The target was an N-acetyltransferase from Ureibacillus thermophilus.

Target sequence: MFLGCMTMNKEVIVKINRLMLESMTDDEIRTLIMNASDLELKNAYSEMLDSCMNDVVNRVWYSPWKVVLGSSKEQIGSIGFKGTPINRSVKIGYNIDSPYEGNGYATEDGKGLIEWAFAQQDVLFIEAETAADNAASMRILEKLEFKPNGTREEGLRFIKEKIK

Starting nanobody, numbered sequentially along the chain: QVQLQESGGGLVQAGGSLRLSCAVSGSIDSIGLMDWYRQAPGKQRELVASLTSRGRTLYADSVKGRFTITRDNAKNTVYLQMNSLKPEDTAVYYCHARDGWFPGDRNALHYWGQGTQVTVSS

The predicted pose of the binder on its target:
Amino acid sequence: MFLGCMTMNKEVIVKINRLMLESMTDDEIRTLIMNASDLELKNAYSEMLDSCMNDVVNRVWYSPWKVVLGSSKEQIGSIGFKGTPINRSVKIGYNIDSPYEGNGYATEDGKGLIEWAFAQQDVLFIEAETAADNAASMRILEKLEFKPNGTREEGLRFIKEKIK
Amino acid sequence: QVQLQESGGGLVQAGGSLRLSCAVSGSIDSIGLMDWYRQAPGKQRELVASLTSRGRTLYADSVKGRFTITRDNAKNTVYLQMNSLKPEDTAVYYCHARDGWFPGDRNALHYWGQGTQVTVSS
């Protein structure tokens, strides 16, 4: 196998106004595993790495992505997907680190990842879920124009359809 | 809408075995982690075993080599096989599911069972 065939699917970078979204390398994920103090977190990051290594073509759907401030190059959070598209749908998750909350970054990085995801083949729907008492998360999903896809009392589910 | 129900607890002599079951109802197509926790009287709840959606397992040091977590997707059930039980394994065991495969996902959903008592006599 020559160098360019299996490794041409390199880390993806999505540039947005103030932010860059960058899929993590295998070594960056190894660093997350090493530094995780929570065993559940260590187990989850290890699975992400295993998935990336076992399905290189689809690694972008398994790896965490860094949310980076363009101005300072500082990582301020994480974003990503919960696996490859299933039934033309992907599910997103995100985290903005505590010092950076309240600046609209979660809405901004959500927009960027959503646009990137809809540009991919076989993605027609993007899903998200949040707890019923998480007003901040619900506000972000509303700003990103997700629609309810379940009752508000049942562990709220949200969906966004690709505009044709 | 995900509900978890544990079973299989009981009284067992030291050195014995038990198999706990956690029946999962509702939609679980997005569940990222299935875990077992335990809580002894007067102690904090602690992770015992963790199982990812793709089958990766991780165990607390206190149970490594004695406990095994598995999943049967056809039956929508997670198991904890507990061998070589010790009195210090006495606790209420809780099944836990997390709909946030992405670590640190603030909008992850958490589901807990009601617990099942395991008592190991000497």
């Amino acid at each position: 196998m020559f160098l360019g065939c299996m490794t041409m699917n390199k880390e993806v970078i999505v540039k947005i106004n103030r932010l860059m979204l960058e899929s993590m390398t295998d070594d960056e994920i190894r660093t997350l595993i090493m530094n995780a103090s929570d065993l559940e977190l260590k187990n989850a990051y290890s699975e992400m790495l295993d998935s990336c290594m076992n399905d290189v073509v689809n690694r972008v759907w398994y790896s965490p992505w860094k949310v980076v401030l363009g101005s300072s190059k500082e990582q301020i959070g994480s974003i990503g997907f919960k696996g490859t598209p299933i039934n033309r749908s992907v599910k997103i998750g995100y985290n903005i680190d505590s010092p950076y909350e309240g600046n609209g970054y979660a809405t901004e990085d959500g927009k960027g990842l959503i646009e990137w995801a809809f540009a991919q083949q076989d993605v027609l729907f993007i899903e998200a879920e949040t707890a019923a008492d998480n007003a901040a998360s619900m506000r972000i999903l509303e700003k990103l124009e997700f629609k309810p896809n379940g009752t508000r009392e049942e562990g709220l589910r949200f969906i966004k359809e690709k505009i044709k | 809408q995900v509900q978890l129900q544990e079973s299989g607890g009981g009284l067992v002599q030291a050195g014995g075995s038990l198999r706990l079951s956690c029946a999962v109802s509702g939609s679980i197509d997005s569940i990222g982690l299935m875990d077992w926790y335990r809580q002894a009287p007067g102690k904090q709840r602690e992770l015992v075993a963790s199982l990812t959606s793709r089958g990766r397992t991780l165990y607390a040091d206190s149970v490594k080599g004695r406990f095994t977590i598995t999943r049967d997707n056809a039956k929508n059930t997670v198991y904890l096989q507990m061998n070589s039980l010790k009195p210090e394994d006495t606790a209420v065991y809780y099944c836990h599911a997390r709909d946030g495969w992405f670590p640190g996902d603030r909008n992850a959903l958490h589901y807990w069972g009601q617990g099942t008592q395991v008592t190991v006599s000497s």

Every structure below, and every gain, loss or lack of change, was estimated by computation rather than measured.

## Design 1

The replacements p.Arg54Tyr + p.Leu58Tyr + p.Trp101Ile were expected to reduce affinity relative to the starting nanobody, which served as the first template. In CDR2, Tyr54 gave up the arginine's hydrogen bonds to target Glu47 and Ser51, while Tyr58 added one to target Ser46. In CDR3, Trp101 had rested against target Met48 and Gly80 to Lys82, but the smaller isoleucine met Ala44 and Glu47 instead. No single replacement could be blamed, and none was kept.

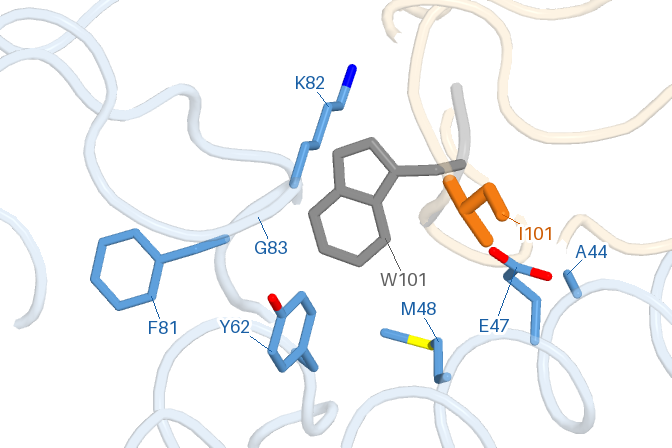
The p.Trp101Ile site near target Ala44, Glu47, Met48 and Phe81, with the old side chain gray, the new one orange and target residues blue. In every panel, a dashed line is a polar contact in that particular model; the text counts only contacts that most of the models share.

## Design 2

Combining p.Leu33Phe + p.Phe102Leu + p.Arg106Ser gave a predicted gain. In CDR1, Phe33 lay against target Asn43 and Ala44, where leucine had hardly reached the surface. In CDR3, Leu102 retained the phenylalanine's partners, including target Met48 and Tyr94, and Ser106 replaced a loosely engaged arginine, forming backbone hydrogen bonds with target Tyr94 and Asn134. Fuller packing and a closer backbone approach may both have contributed, but their effects were not separated. This design became the template.

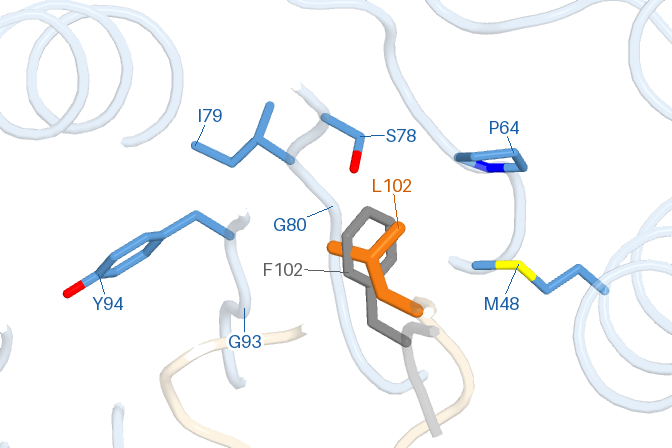
The p.Phe102Leu site among target Met48, Pro64, Ile79 and Tyr94.

## Design 3

With p.Asp29Pro, the nanobody was predicted to bind far worse. Asp29 in CDR1 had only grazed target Lys91 and Arg157, and proline made no lasting contact. Farther away, the salt bridge from binder Asp99 to target Lys82 disappeared. Proline restricts the backbone and lacks an amide hydrogen, so it may have reshaped the loop and disturbed its neighbours. The template was retained.

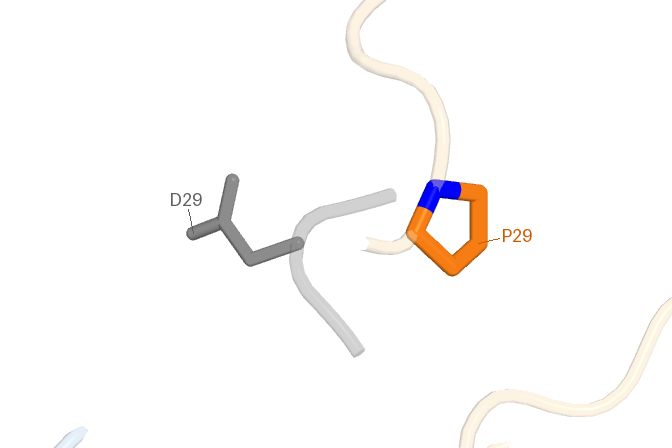
The p.Asp29Pro site, with the old binder laid onto the new pose and no target residue near enough to draw.

## Design 4

The CDR3 replacement p.Tyr111Thr was expected to hurt. The tyrosine had leaned on Glu154 in a target loop, which the shorter threonine scarcely reached. Binder Ser30 also lost its hydrogen bond to target Lys91. Lost reach offered a plausible explanation, and Tyr111 stayed.

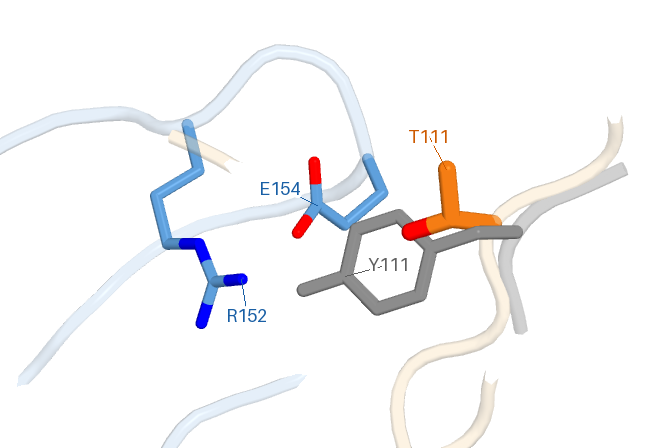
The p.Tyr111Thr site beside target Arg152 and Glu154.

## Design 5

A predicted loss followed p.Asp105Tyr in CDR3. The aspartate had formed a salt bridge with target Lys82 and a hydrogen bond to the backbone of target Tyr94. Tyrosine spread over the nearby strands and bonded to the backbone of target Ile79 and Gly80, but carried no charge. Its new contacts apparently did not repay the loss of the old ones, and it was not adopted.

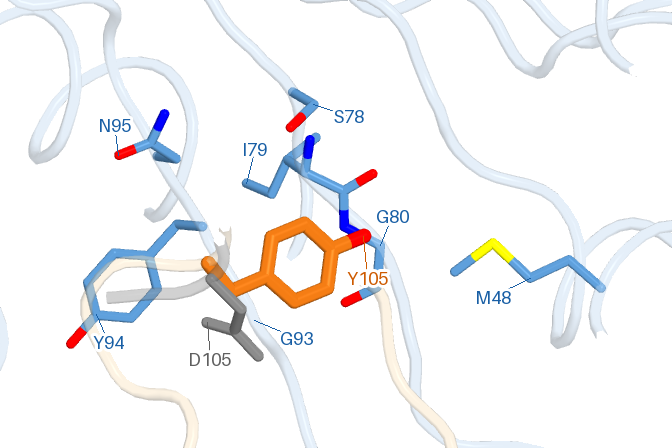
The p.Asp105Tyr site against target Ser78, Ile79, Gly80 and Tyr94.

## Design 6

Lengthening a CDR3 side chain through p.Asp99Glu was expected to reduce affinity sharply. Asp99 had been paired with target Lys82 despite lying near the negatively charged target Glu129. Glutamate lost the salt bridge while keeping the unfavourable neighbour. The charge was identical, which suggested that its exact placement mattered. The template kept Asp99.

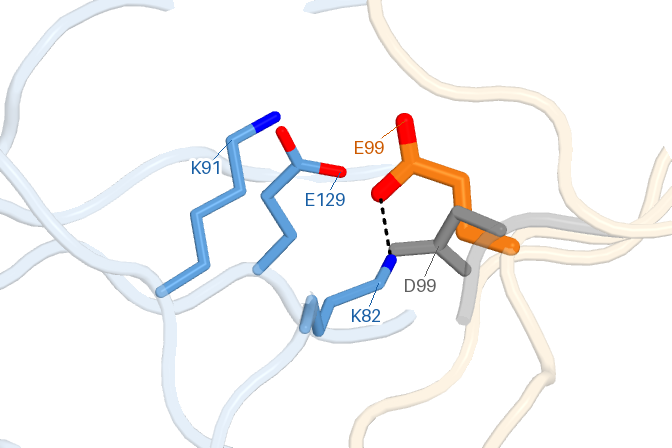
The p.Asp99Glu site with target Lys82, Lys91 and Glu129.

## Design 7

The design carrying p.Arg56Gly was predicted to bind much worse. Arg56 in CDR2 had lain against Ser46 on a target helix and formed a salt bridge with Asp50, one turn along. With glycine, the complex could not be modelled reliably. Removing the side chain and loosening the backbone were both possible causes, and the replacement was dropped.

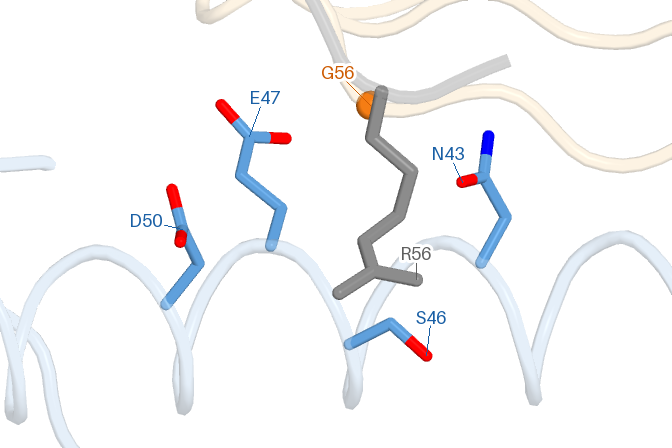
The p.Arg56Gly site near target Asn43, Ser46, Glu47 and Asp50.

## Design 8

Introducing p.Gly32Asp into CDR1 was expected to enhance affinity. Glycine had made no consistent contact, whereas aspartate formed a salt bridge with target Lys82. The nanobody also shifted, bringing its Val2 against target Glu153 and losing several hydrogen bonds, including that from its Tyr37 to target Glu40. The new charge pair probably helped, although the shift may have shared in the effect. Asp32 joined the template.

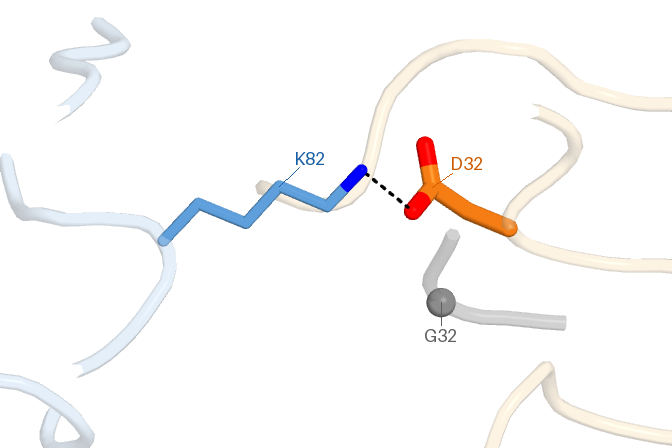
The p.Gly32Asp site beside target Lys82.

## Design 9

The CDR2 replacement p.Thr52Lys brought a large predicted loss. Threonine had sat against target Glu47 and hydrogen-bonded to it. Although lysine complements glutamate in charge, no dependable binding arrangement emerged. The long side chain may not have fitted where a compact hydroxyl-bearing one had, and the template was unchanged.

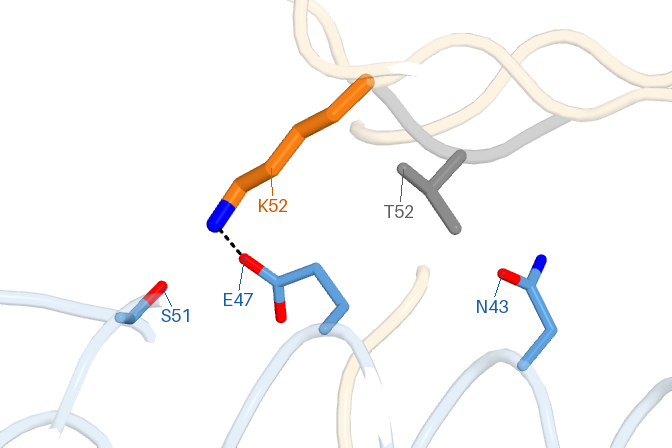
The p.Thr52Lys site near target Asn43, Glu47 and Ser51.

## Design 10

With p.Arg56His, the nanobody was predicted to bind better. Histidine preserved the packing against target Ser46 and Glu47 and the backbone hydrogen bond to target Asn43. In place of the salt bridge to target Asp50, its ring hydrogen-bonded to both Asn43 and Asp50. Taken with the glycine result, this suggested that the position needed a polar side chain fitted to the helix more than a positive charge. His56 was carried forward.

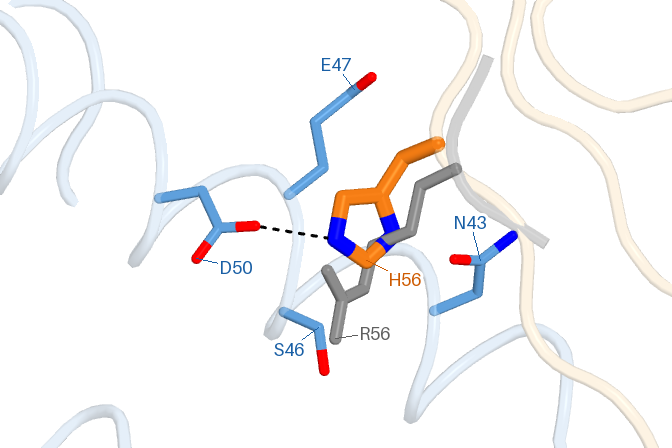
The p.Arg56His site alongside target Asn43, Ser46, Glu47 and Asp50.

## Design 11

Predicted binding was essentially unchanged by p.Phe33Met. Phenylalanine had touched target Glu40 and Ala44, and methionine kept Glu40 while exchanging Ala44 for Asn43. A flexible hydrophobic chain seemed able to cover this part of the helix about as well as a ring. The template retained Phe33.

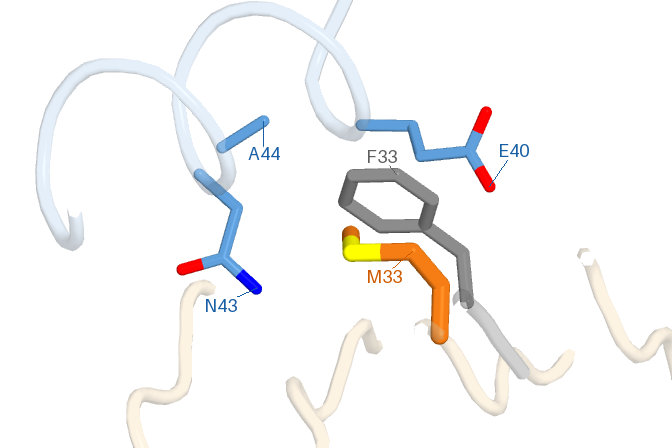
The p.Phe33Met site with target Glu40, Asn43 and Ala44.

## Design 12

Adding a hydroxyl group through p.Phe33Tyr was expected to hurt. The ring still met target Glu40 and Ala44, so local contacts did not explain the result. Hydrogen bonds were lost elsewhere, from binder Arg54, Ser106 and Asn107 to target Ser51, Asn134 and Ala131, respectively, perhaps through a small change in seating. Tyrosine was not kept.

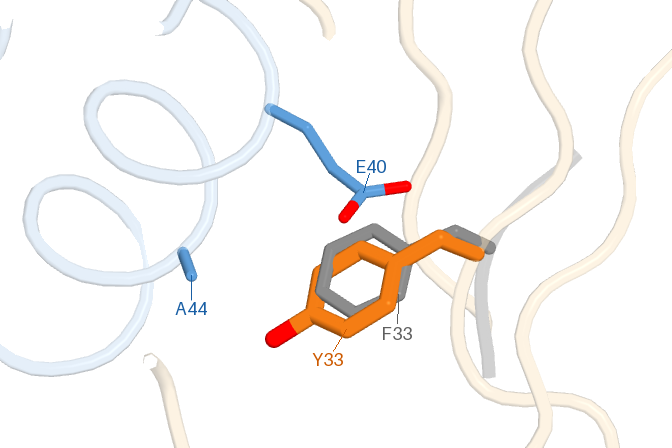
The p.Phe33Tyr site beside target Glu40 and Ala44.

## Design 13

On its own, p.Leu58Tyr produced a large predicted loss. Both side chains lay against target Leu39, Lys42 and Asn43, leaving no obvious local cause. In CDR3, however, Ser106 and Asn107 lost hydrogen bonds to target Asn134, Ala131 and Arg152. Extra bulk on the helix may have displaced that distant part of the interface. Leu58 remained in the template.

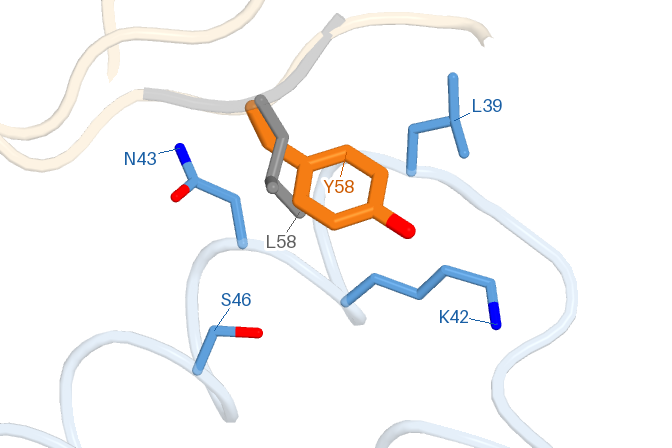
The p.Leu58Tyr site against target Leu39, Lys42, Asn43 and Ser46.

## Design 14

The replacement p.Thr52Asn was expected to reduce affinity greatly. Asparagine still touched target Glu47 but no longer hydrogen-bonded to it, and binder Ser50 lost its backbone hydrogen bond to target Asn43. Like lysine, asparagine can donate hydrogen bonds, so the position appeared to depend on threonine's particular size and geometry. Thr52 was retained.

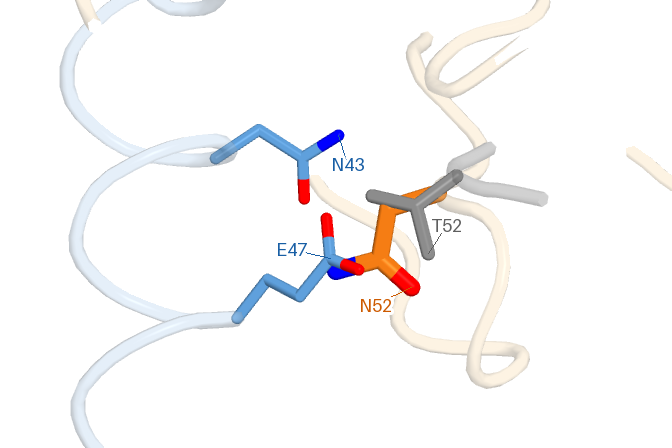
The p.Thr52Asn site next to target Asn43 and Glu47.

## Design 15

The nanobody bearing p.Gly104Pro was predicted to bind worse. Glycine had only brushed target Asn95, and proline added merely glancing contacts with target Tyr45 and Ser78. These contacts explained little, but CDR3 may have needed a backbone shape that glycine allows and proline resists. The template kept glycine.

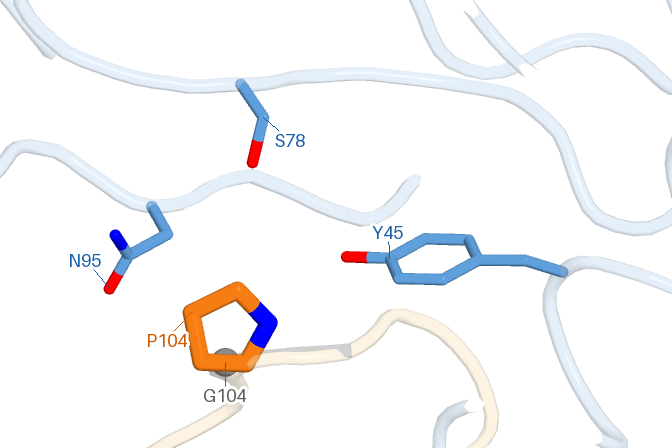
The p.Gly104Pro site among target Tyr45, Ser78 and Asn95.

## Design 16

The replacement p.Tyr111Lys was expected to hurt badly. In this template, tyrosine made only light contact with target Glu153 and Glu154, whereas lysine formed a salt bridge with Glu154. Meanwhile, binder Arg54 lost its hydrogen bond to target Ser51, and binder Trp101 left target Gly80. Since both short threonine and long lysine fared poorly, the ring may have supported the shape of CDR3 beyond simply providing reach. Tyr111 again stayed.

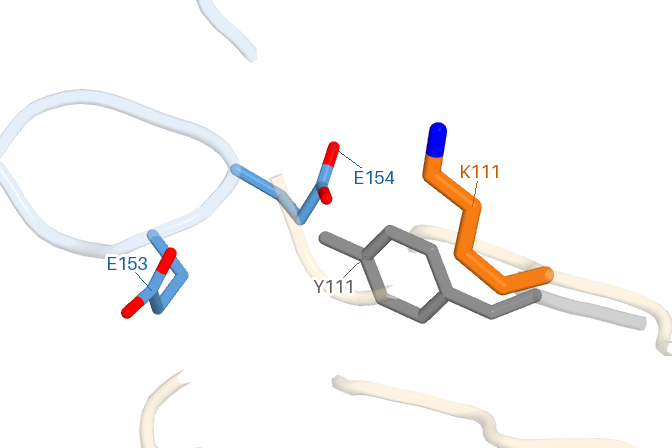
The p.Tyr111Lys site near target Glu153 and Glu154.

## Design 17

Together, p.Phe33Tyr + p.Leu58Ile + p.Trp101Ser gave a large predicted loss. Tyr33 kept target Ala44 but lost Glu40, and Ile58 preserved the leucine's partners. Trp101 had covered target Gly80, Phe81, Lys82, Ile92 and Gly93, whereas serine only skimmed Lys82. Uncovering that patch was a likely contributor, although Tyr33 had been unfavourable alone and Ile58 was never isolated. None was adopted.

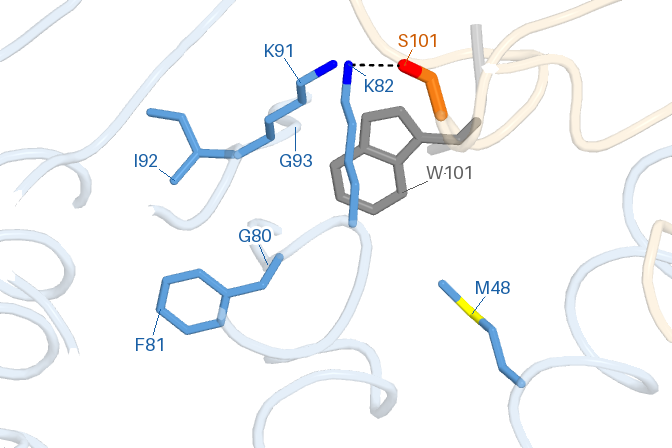
The p.Trp101Ser site over target Gly80, Phe81, Lys82, Ile92 and Gly93.

## Design 18

With p.Trp101Arg alone, the design was predicted to bind far worse. Arginine touched target Gly93 and Glu129 and bonded to the latter's backbone, but abandoned the rest of the tryptophan's patch. Binder Asp99 also lost its salt bridge, by now made with target Arg152. Glycines leave a strand's backbone exposed, and a broad, flat ring probably suited that surface better than a flexible charged chain. The template stood.

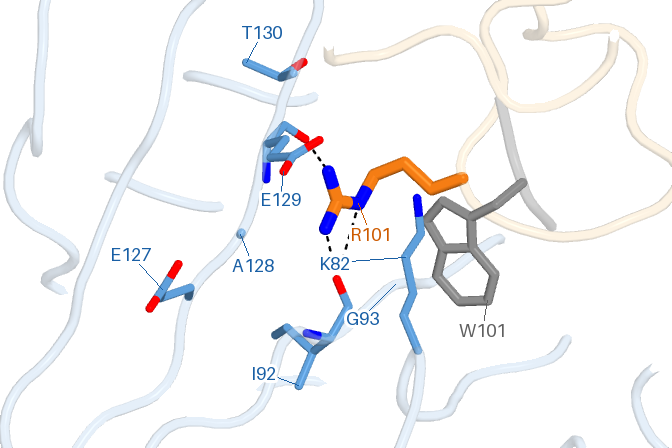
The p.Trp101Arg site near target Lys82, Ile92, Gly93 and Glu129, with the old binder laid onto the new pose.

## The resulting nanobody

Design 10 was the best overall and was predicted to bind far better than the starting nanobody, with a confidently modelled interface. It carried p.Gly32Asp + p.Leu33Phe + p.Arg56His + p.Phe102Leu + p.Arg106Ser.

Final sequence: QVQLQESGGGLVQAGGSLRLSCAVSGSIDSIDFMDWYRQAPGKQRELVASLTSRGHTLYADSVKGRFTITRDNAKNTVYLQMNSLKPEDTAVYYCHARDGWLPGDSNALHYWGQGTQVTVSS

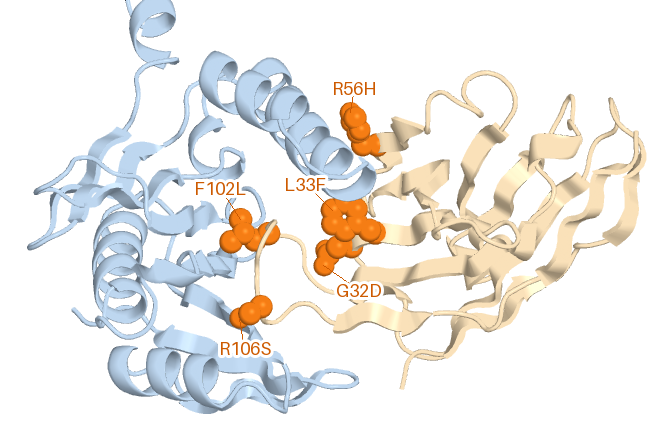
The whole final complex, with the target pale blue, the binder pale orange and side chains differing from the start as orange spheres.

The predictions favoured a binder that engaged both the target's helix from Leu39 to Ser51 and the neighbouring strands and loops. Along the helix, they preferred well-placed hydrogen bonding groups: binder Thr52 for target Glu47, and binder His56 for target Asn43 and Asp50. Hydrophobic side chains completed this face, with phenylalanine or methionine at binder position 33 and leucine at 58. Tyrosine was disfavoured at both.

Across the strands, the predictions favoured the broad ring of binder Trp101, with Leu102 beside it and Pro103 against the helix. Binder Ser106 and Asn107 supplied hydrogen bonds around target Asn134. Short acidic side chains suited the basic residues, with binder Asp32 meeting target Lys82 and binder Asp99 meeting target Arg152.

The binder replacements that the predictions argued against included proline at 29 or 104, glycine at 56, longer side chains at 52 or 99, tyrosine at 105 and loss of the ring at 101 or 111. A new salt bridge did not guarantee a predicted gain, and charge appeared to help only where the side chain also fitted.